# Side-chain chemistry at a nanobody interface with an archaeal SWIM-type protein

The site posed a problem of mixed chemistry. On this largely helical face of a SWIM-type domain-containing protein from a Thorarchaeota archaeon, aliphatic side chains lay among arginines, acids and amides. A nanobody that covered the nonpolar surface also had to accommodate the charges beside it.

Target sequence: MVLNMHEANMIAEPEISQETIQYFRDRYGNRFIRALRAVEEGNVKLYTFQPSGTSLWVVSGREHDYLVMPSVFCSCRSFYQDVVIARKAPFCYHLLAQRIAEIRGQYKTINESDSARRSLLAMLRNAV

Starting nanobody: EVQLVESGGGLVQAGGSLRLSCVASGITSGKLDTAWYRQPPGNERDWVATIFKGIPLYADSVKGRFTVSRDNAKNTLYLQMNSLEPEDTATYYCWDDDREIWGQGTLVTVSS

Backbone model:
Amino acid sequence: MVLNMHEANMIAEPEISQETIQYFRDRYGNRFIRALRAVEEGNVKLYTFQPSGTSLWVVSGREHDYLVMPSVFCSCRSFYQDVVIARKAPFCYHLLAQRIAEIRGQYKTINESDSARRSLLAMLRNAV
Amino acid sequence: EVQLVESGGGLVQAGGSLRLSCVASGITSGKLDTAWYRQPPGNERDWVATIFKGIPLYADSVKGRFTVSRDNAKNTLYLQMNSLEPEDTATYYCWDDDREIWGQGTLVTVSS
Repeated sequence: MVLNMHEANMIAEPEISQETIQYFRDRYGNRFIRALRAVEEGNVKLYTFQPSGTSLWVVSGREHDYLVMPSVFCSCRSFYQDVVIARKAPFCYHLLAQRIAEIRGQYKTINESDSARRSLLAMLRNAV
Repeated sequence: EVQLVESGGGLVQAGGSLRLSCVASGITSGKLDTAWYRQPPGNERDWVATIFKGIPLYADSVKGRFTVSRDNAKNTLYLQMNSLEPEDTATYYCWDDDREIWGQGTLVTVSS
């Protein structure tokens, strides 16, 4: 699970306090700093598809875009290596960025037709 | 082409002070997002201090003794280390999170 209820409430504050930032840095390390920066820089996107009403989350990194399935999966190498294989981390920074963006309502929404969904998924697979 | 160069390390007695500097060169665009880490002899590299959006953040072990600050005009990150303890002995590194690069390190040795 990415962030429990208490942590989600802390992130939901209109102005994230220094105490809150310190708490998350202590707990999640640099993953939190990178995640919060990604949200603030507009790198978290929600694609919505019509008429199905389905959606996909994408988090942009420096060189690649990554598919994020909330609390379940990220297409980045860190998720595979550190979360799944090594079990060194509870999540990658992209999963955390998506969760923060969702809690704060701070993401770009991109509306597409259902026909564009397949093309987007293919593009994300080939970029990985 | 961006390089981080730490300086200011040395030998100091317990209770003493040192000021470390991390100068970034080769910055042509983008924001400098640097932090301090340290690697005690025979141990993993540990986070020490970060400035995030002007907010200083510290590891518990250094709170109240160390102060991180930044001079953006000089692309320089500082670490003022007071009340040094032998446990502070380490190689101190500057890290740029945006570019994922380390400096060469500067050795701090605190004698009892």

All structures and binding changes described here came from computational prediction, and none was measured. Residues are numbered sequentially along each chain, without an antibody numbering scheme. Every swap was made in the binder, and each candidate was compared with the template, the best design up to that point.

## The CDR loops on the helical face

Under D33V + I55R, predicted affinity fell sharply. In the template, binder Asp33 in CDR1 formed a salt bridge with target Arg37, and binder Ile55 in CDR2 lay against target Gln18. The candidate could not be placed reliably on the target. Removing an acid and adding a base may have been unsuitable near so many arginines, but the two effects could not be separated.

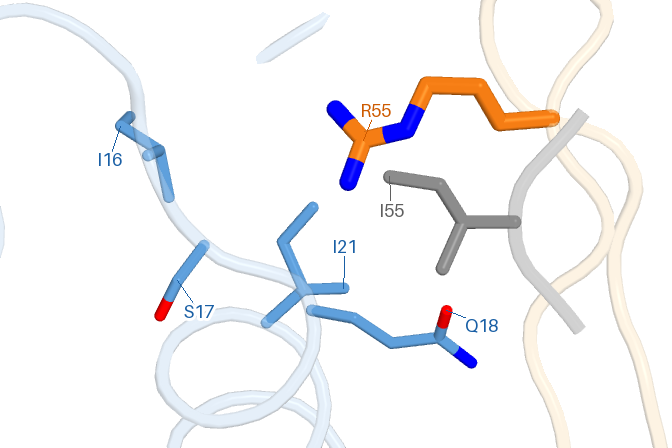
The I55R swap near target Gln18 and Ile21, with the old side chain in gray, the new one in orange and target residues in blue. Each close-up shows one of several predicted models, with close polar atoms joined by dashes; only those that persist from model to model count as bonds in the text.

Introducing F52V + D97Y gave looser predicted binding. Binder Phe52 in CDR2 had spanned target Ile21, Ile33, Leu36 and Arg37, whereas the smaller valine reached only the isoleucines. In CDR3, tyrosine rested against target Asn30 and Ile33, giving up the aspartate's hydrogen bond to Asn30 and its contact with Arg34. Either loss could have contributed.

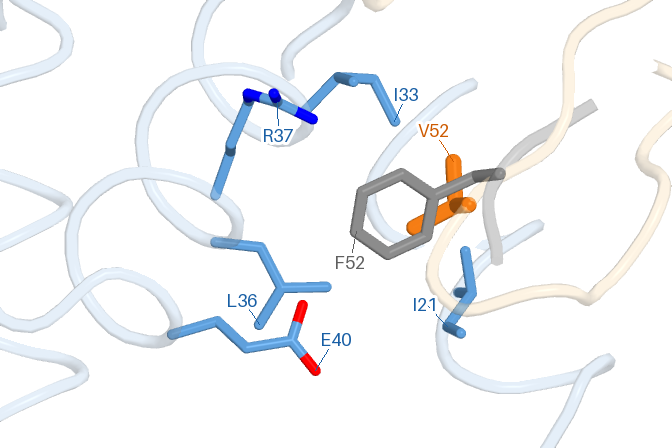
The F52V swap beside target Ile21, Ile33, Leu36 and Arg37.

In the K53L + D97Y candidate, predicted recognition of the target was much poorer. No dependable pose emerged. Leucine could not reproduce the salt bridge from binder Lys53 in CDR2 to target Glu40, and the acid at binder position 97 was again absent, so charge complementarity probably suffered in both loops.

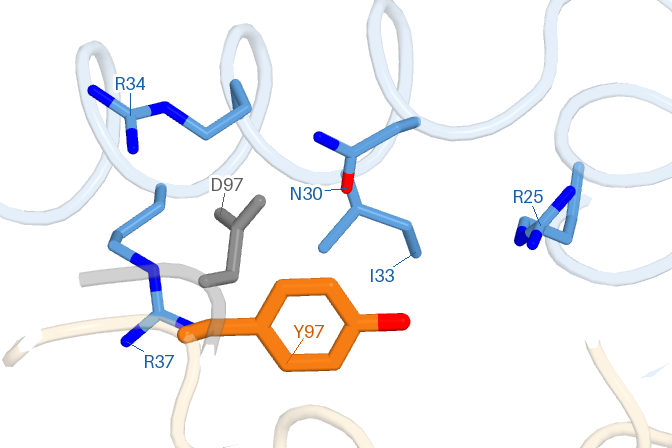
The D97Y swap near target Asn30, Ile33, Arg34 and Arg37.

The L32D + P56G candidate was predicted to bind more avidly than the template. Binder position 32 in CDR1 made no persistent contact before or after, and Gly56 in CDR2 kept the proline's backbone hydrogen bond to target Gln18. Binder Phe52 even lost contact with target Arg37, and binder Asp98 its salt bridge to target Arg62. The contacts therefore did not explain the gain. Both swaps were carried forward.

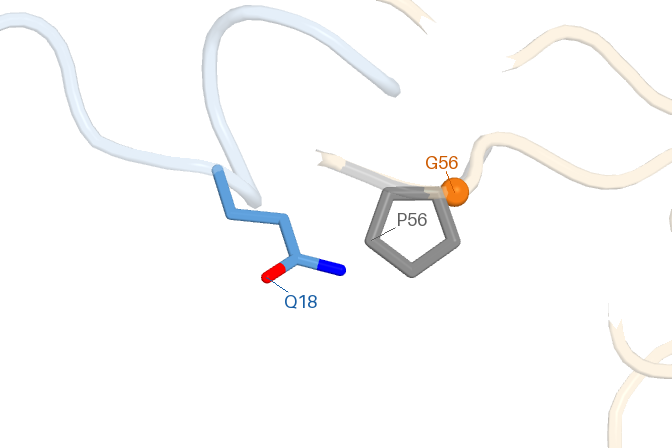
The P56G swap beside target Gln18.

## The glutamine edge

When G56T + Y58W + R99H was modeled, the stability of the complex was essentially unaffected. Binder positions 56 and 58 in CDR2 still bonded to target Gln18 and Gln22 through the backbone, which may explain the tolerance. Histidine at CDR3 position 99 only grazed target Arg62, as arginine had, and binder Lys63 lost contact with target Gln22. The template was retained.

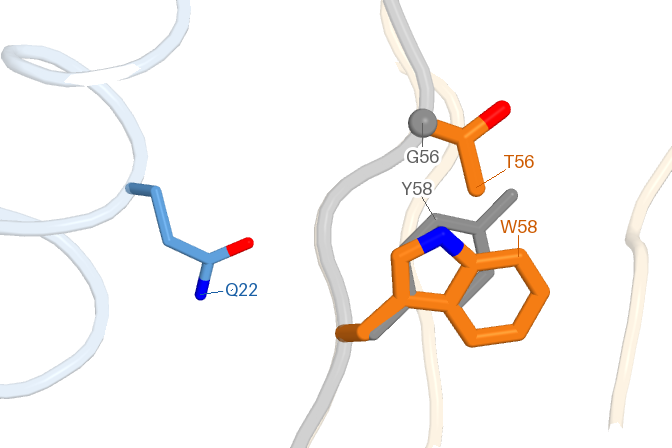
The Y58W and G56T swaps, shown with target Gln22.

With Y58L + R99Y, the binder was predicted to grip the target less well. Binder Leu58 kept the backbone bond to target Gln22, and binder Tyr99 made fuller contact with target Arg62, but the bond from binder Gly56 to target Gln18 disappeared. An aromatic ring at position 58 may have helped to hold the neighboring backbone in place.

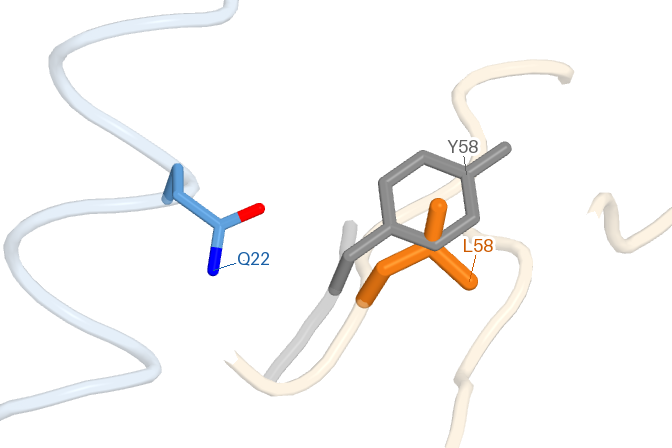
The Y58L swap beside target Gln22.

## The nonpolar patch and its charged rim

Under D33S + F52Y, predicted affinity moved upward. Binder Ser33 gave up the salt bridge to target Arg37, while binder Tyr52 reached that arginine and still covered Ile21, Ile33 and Leu36. Binder Thr50 and Leu57 closed onto target Ile33. In CDR3, Asp97 exchanged a salt bridge with target Arg34 for a backbone hydrogen bond, and Asp98 lost a backbone bond to target Arg62. Fuller burial of the nonpolar patch plausibly outweighed the polar losses. This candidate became the template.

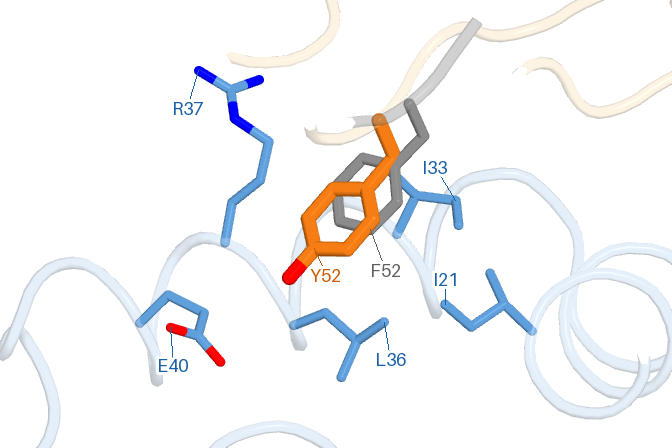
The F52Y swap among target Ile21, Ile33, Leu36, Arg37 and Glu40.

Introducing K53N + Y58I loosened predicted binding greatly. Binder Asn53 offered target Glu40 a neutral hydrogen bond in place of a salt bridge, while binder Ile58 kept the backbone bond to target Gln22. Binder Thr50 and Leu57 came away from target Ile33, and binder Tyr52 from target Ile21, suggesting that changes along CDR2 had unsettled its nonpolar fit.

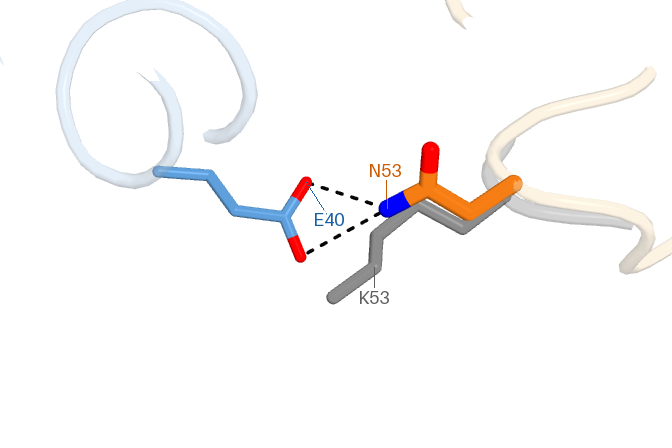
The K53N swap opposite target Glu40.

In the Y52I + D98Q candidate, modeled recognition was far poorer. Binder Ile52 no longer reached target Ile21, and binder Leu57 lost target Ile33. Binder Gln98 kept the backbone bond to target Arg34 and lay against Arg37, but carried no charge to complement either. As with valine, an aliphatic residue at position 52 seemed unable to span the patch.

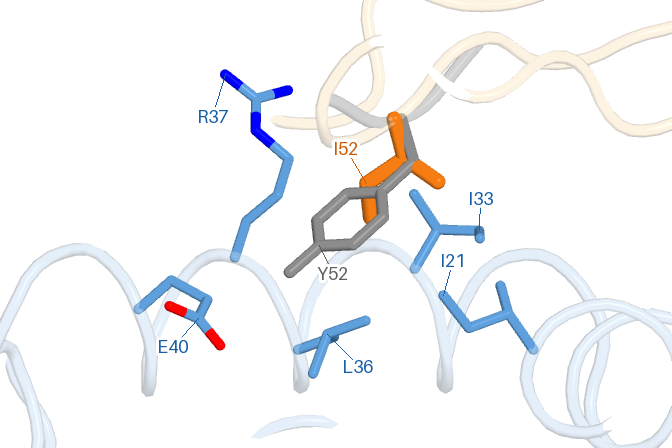
The Y52I swap near target Ile21, Ile33, Leu36 and Arg37.

The K31L + K53R candidate was expected to bind less avidly than the template. Binder Arg53 preserved the salt bridge to target Glu40, but leucine in CDR1 abolished the one from binder Lys31 to target Glu41. Binder Asp97 gained contact with target Asn30 and a salt bridge to Arg34, while binder Thr50 left target Ile33. The lost CDR1 charge pair was a possible cause.

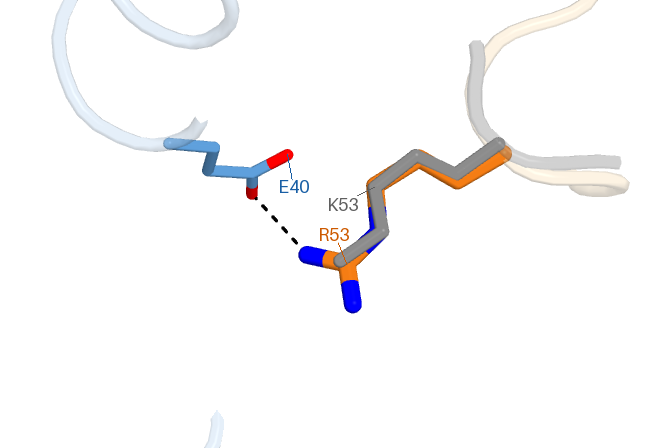
The K53R swap opposite target Glu40.

When A35D + I55T + Y58G was modeled, the complex was strongly destabilized. Binder Ala35 in CDR1 had only brushed target Asn30, and aspartate there formed a salt bridge with target Arg37. Binder Thr55 and Gly58 kept their respective contacts with target Gln18 and Gln22. However, binder Tyr52 and Leu57 both lost target Ile33, and Leu57 also lost Arg25. The new charge pair apparently could not compensate for this disrupted packing.

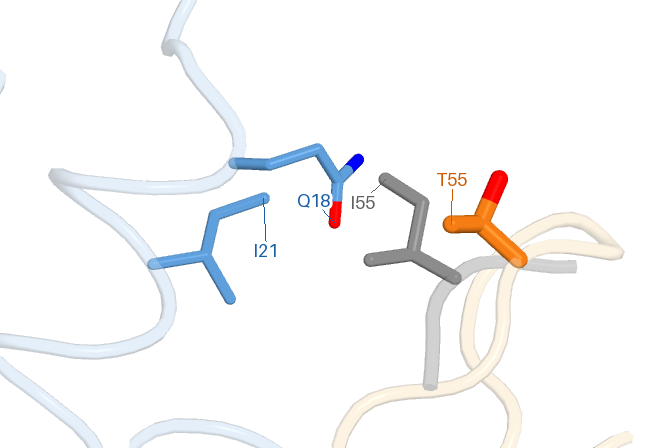
The I55T swap near target Gln18 and Ile21.

With S29Q + L57N + W95Q, the predicted grip was much worse. No credible arrangement of the complex was obtained. Binder Ser29 in CDR1 had made no lasting contact, and binder Trp95 in CDR3 had only skimmed target Asn30. Binder Leu57, by contrast, had nestled among target Ile21, Gln22, Arg25 and Ile33. A polar amide there was a likely liability, although losing the tryptophan might also have disturbed the fold.

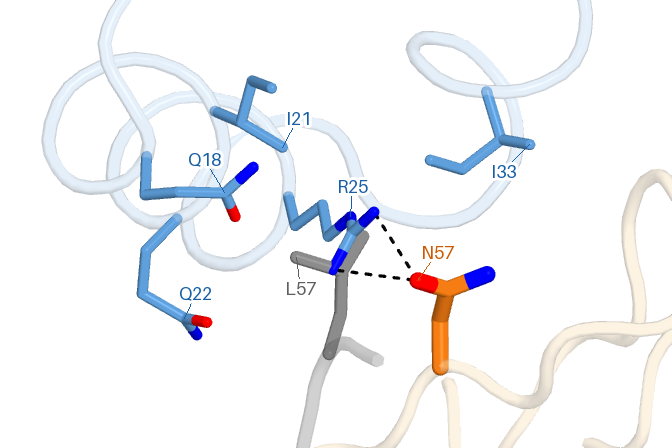
The L57N swap near target Ile21, Gln22, Arg25 and Ile33.

Under K53R + L57P, predicted affinity moved downward. The salt bridge from binder position 53 to target Glu40 survived. Binder Pro57 still touched target Ile21, Gln22 and Arg25 but fell short of Ile33, suggesting that leucine's reach mattered as well as its nonpolar character.

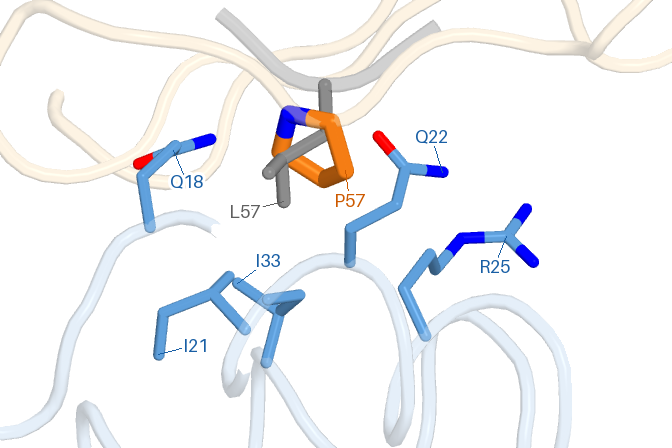
The L57P swap near target Ile21, Gln22, Arg25 and Ile33.

## The arginines and their neighboring acids

Introducing K31F + S33A + T34M weakened predicted binding. In CDR1, Phe31 traded the salt bridge with target Glu41 for contact with Arg37, Ala33 grazed target Ile33 and Arg37, and Met34 lost the threonine's slight contact with Arg37. Binder Tyr37 gained a hydrogen bond to target Arg25, but binder Thr50 and Leu57 left target Ile33. Binder Asp97 lost its backbone bond to target Arg34, and binder Asp98 met target Arg37 while approaching the like-charged Glu41. The pose appeared to have shifted unfavorably.

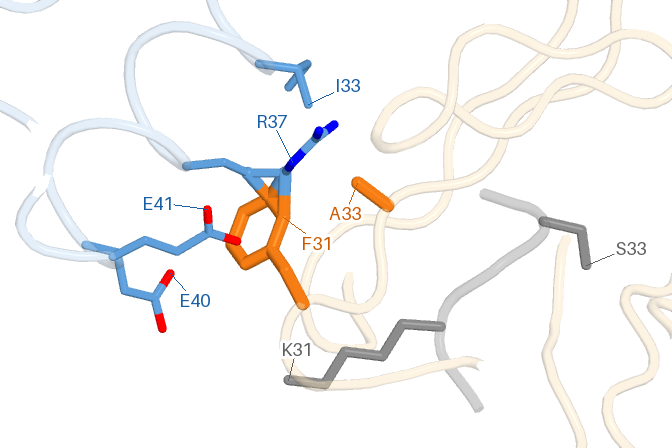
The K31F and S33A swaps near target Ile33, Arg37, Glu40 and Glu41, with the old binder laid onto the new pose.

In the K53Y + D97Y + E100D candidate, predicted recognition deteriorated severely. Its pose was too uncertain to interpret. The tyrosines removed the charge facing target Glu40 and an acid beside target Arg34, while the shorter aspartate in CDR3 may have strained the salt bridge that binder Glu100 had made with Arg34.

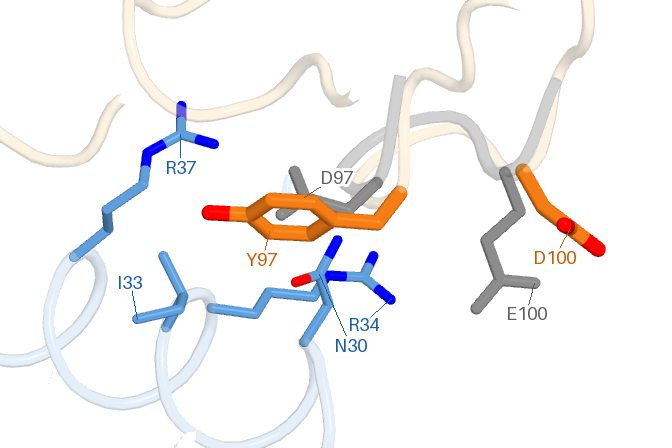
The D97Y and E100D swaps near target Asn30, Arg34 and Arg37, with the candidate laid onto the template's pose.

The S33A + K53R + G54D candidate was predicted to bind more avidly than the template. Binder Arg53 maintained the salt bridge to target Glu40, positions 33 and 54 made no consistent contact before or after, and binder Asp98 regained its salt bridge to target Arg62. Both S33A and K53R had appeared in weaker candidates, so the added CDR2 acid, or the combination, may have acted indirectly. All three swaps entered the template.

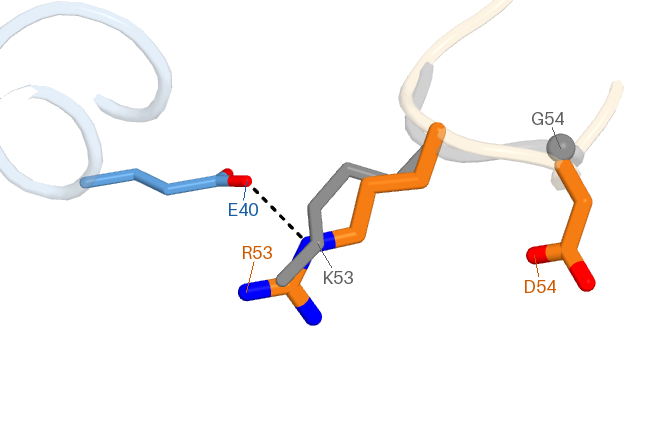
The K53R and G54D swaps, shown with target Glu40.

When L57H + E100W was modeled, the complex was greatly destabilized. The binder found no well-defined position. Histidine put a polar ring where binder Leu57 had met target Ile21 and Ile33, and tryptophan removed the acid paired with target Arg34. Either change could have been responsible.

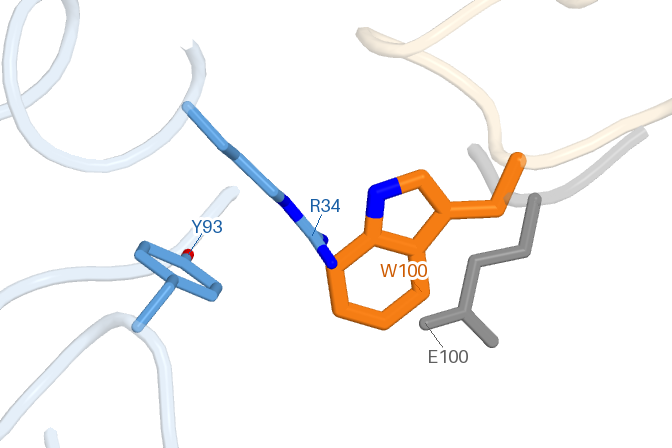
The E100W swap near target Arg34 and Tyr93, with the candidate laid onto the template's pose.

With Y52F + D97E + D98E, the binder was predicted to hold the target less firmly. Binder Phe52 lacked the hydroxyl that had hydrogen-bonded to target Glu40, and it lost Ile33. Binder Glu97 formed a salt bridge with target Arg34 instead of Arg37, while binder Glu98 abandoned target Arg62 and approached the like-charged Glu41. The backbone bonds from both positions to target Arg34 vanished, as did the hydrogen bonds from binder Tyr37 and Thr50 to target Asn30. Side-chain length seemed to matter even when charge was conserved.

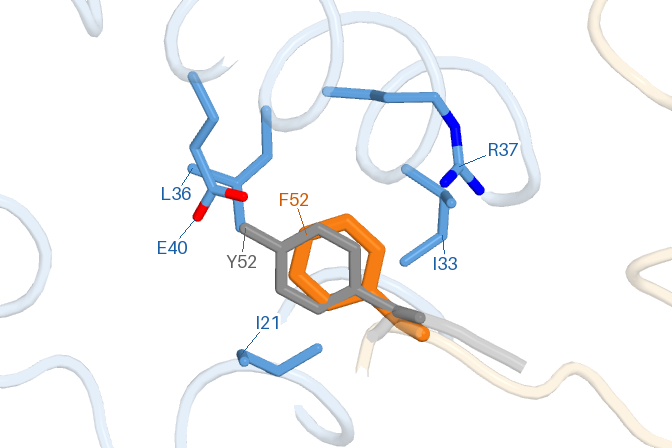
The Y52F swap among target Ile21, Ile33, Leu36, Arg37 and Glu40.

## What the site favored

The best design overall carried L32D + D33A + F52Y + K53R + G54D + P56G relative to the start. It was predicted to bind far better than the starting nanobody, and its interface was modeled with confidence.

Final nanobody: EVQLVESGGGLVQAGGSLRLSCVASGITSGKDATAWYRQPPGNERDWVATIYRDIGLYADSVKGRFTVSRDNAKNTLYLQMNSLEPEDTATYYCWDDDREIWGQGTLVTVSS

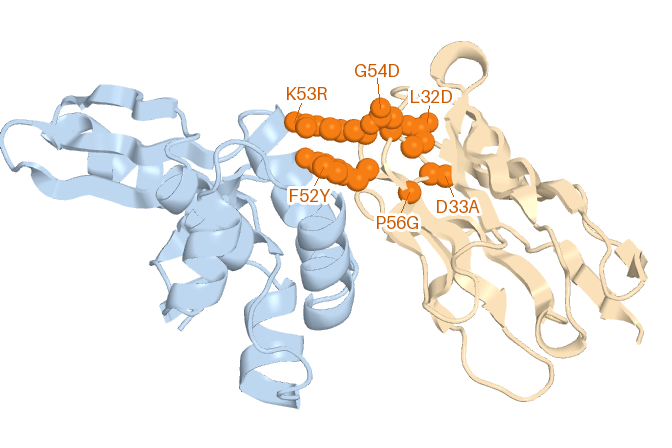
The whole final complex, with the target in pale blue, the binder in pale orange and side chains that differ from the start as orange spheres.

Because swaps always came in groups, preferences at single positions remained inferences. The predictions favored a CDR2 that covered the target's nonpolar patch, especially Ile21 and Ile33. This called for an aromatic ring at binder position 52, preferably tyrosine with its hydroxyl toward target Glu40, and leucine at 57, supported by Thr50. Binder positions 56 and 58 engaged target Gln18 and Gln22 through the backbone, although 58 fared best when aromatic.

Around this core, the predictions favored lysine or arginine at binder position 53 opposite target Glu40, and retention of binder Lys31. In CDR3 they favored Asp97, Asp98 and Glu100, facing target Arg37, Arg62 and Arg34 respectively. Binder position 33 could be small and uncharged. They disfavored aliphatic residues at 52, polar residues or proline at 57, neutral residues at 53, and bulkier or longer replacements for the CDR3 acids, as well as new salt bridges gained at the expense of covering target Ile33.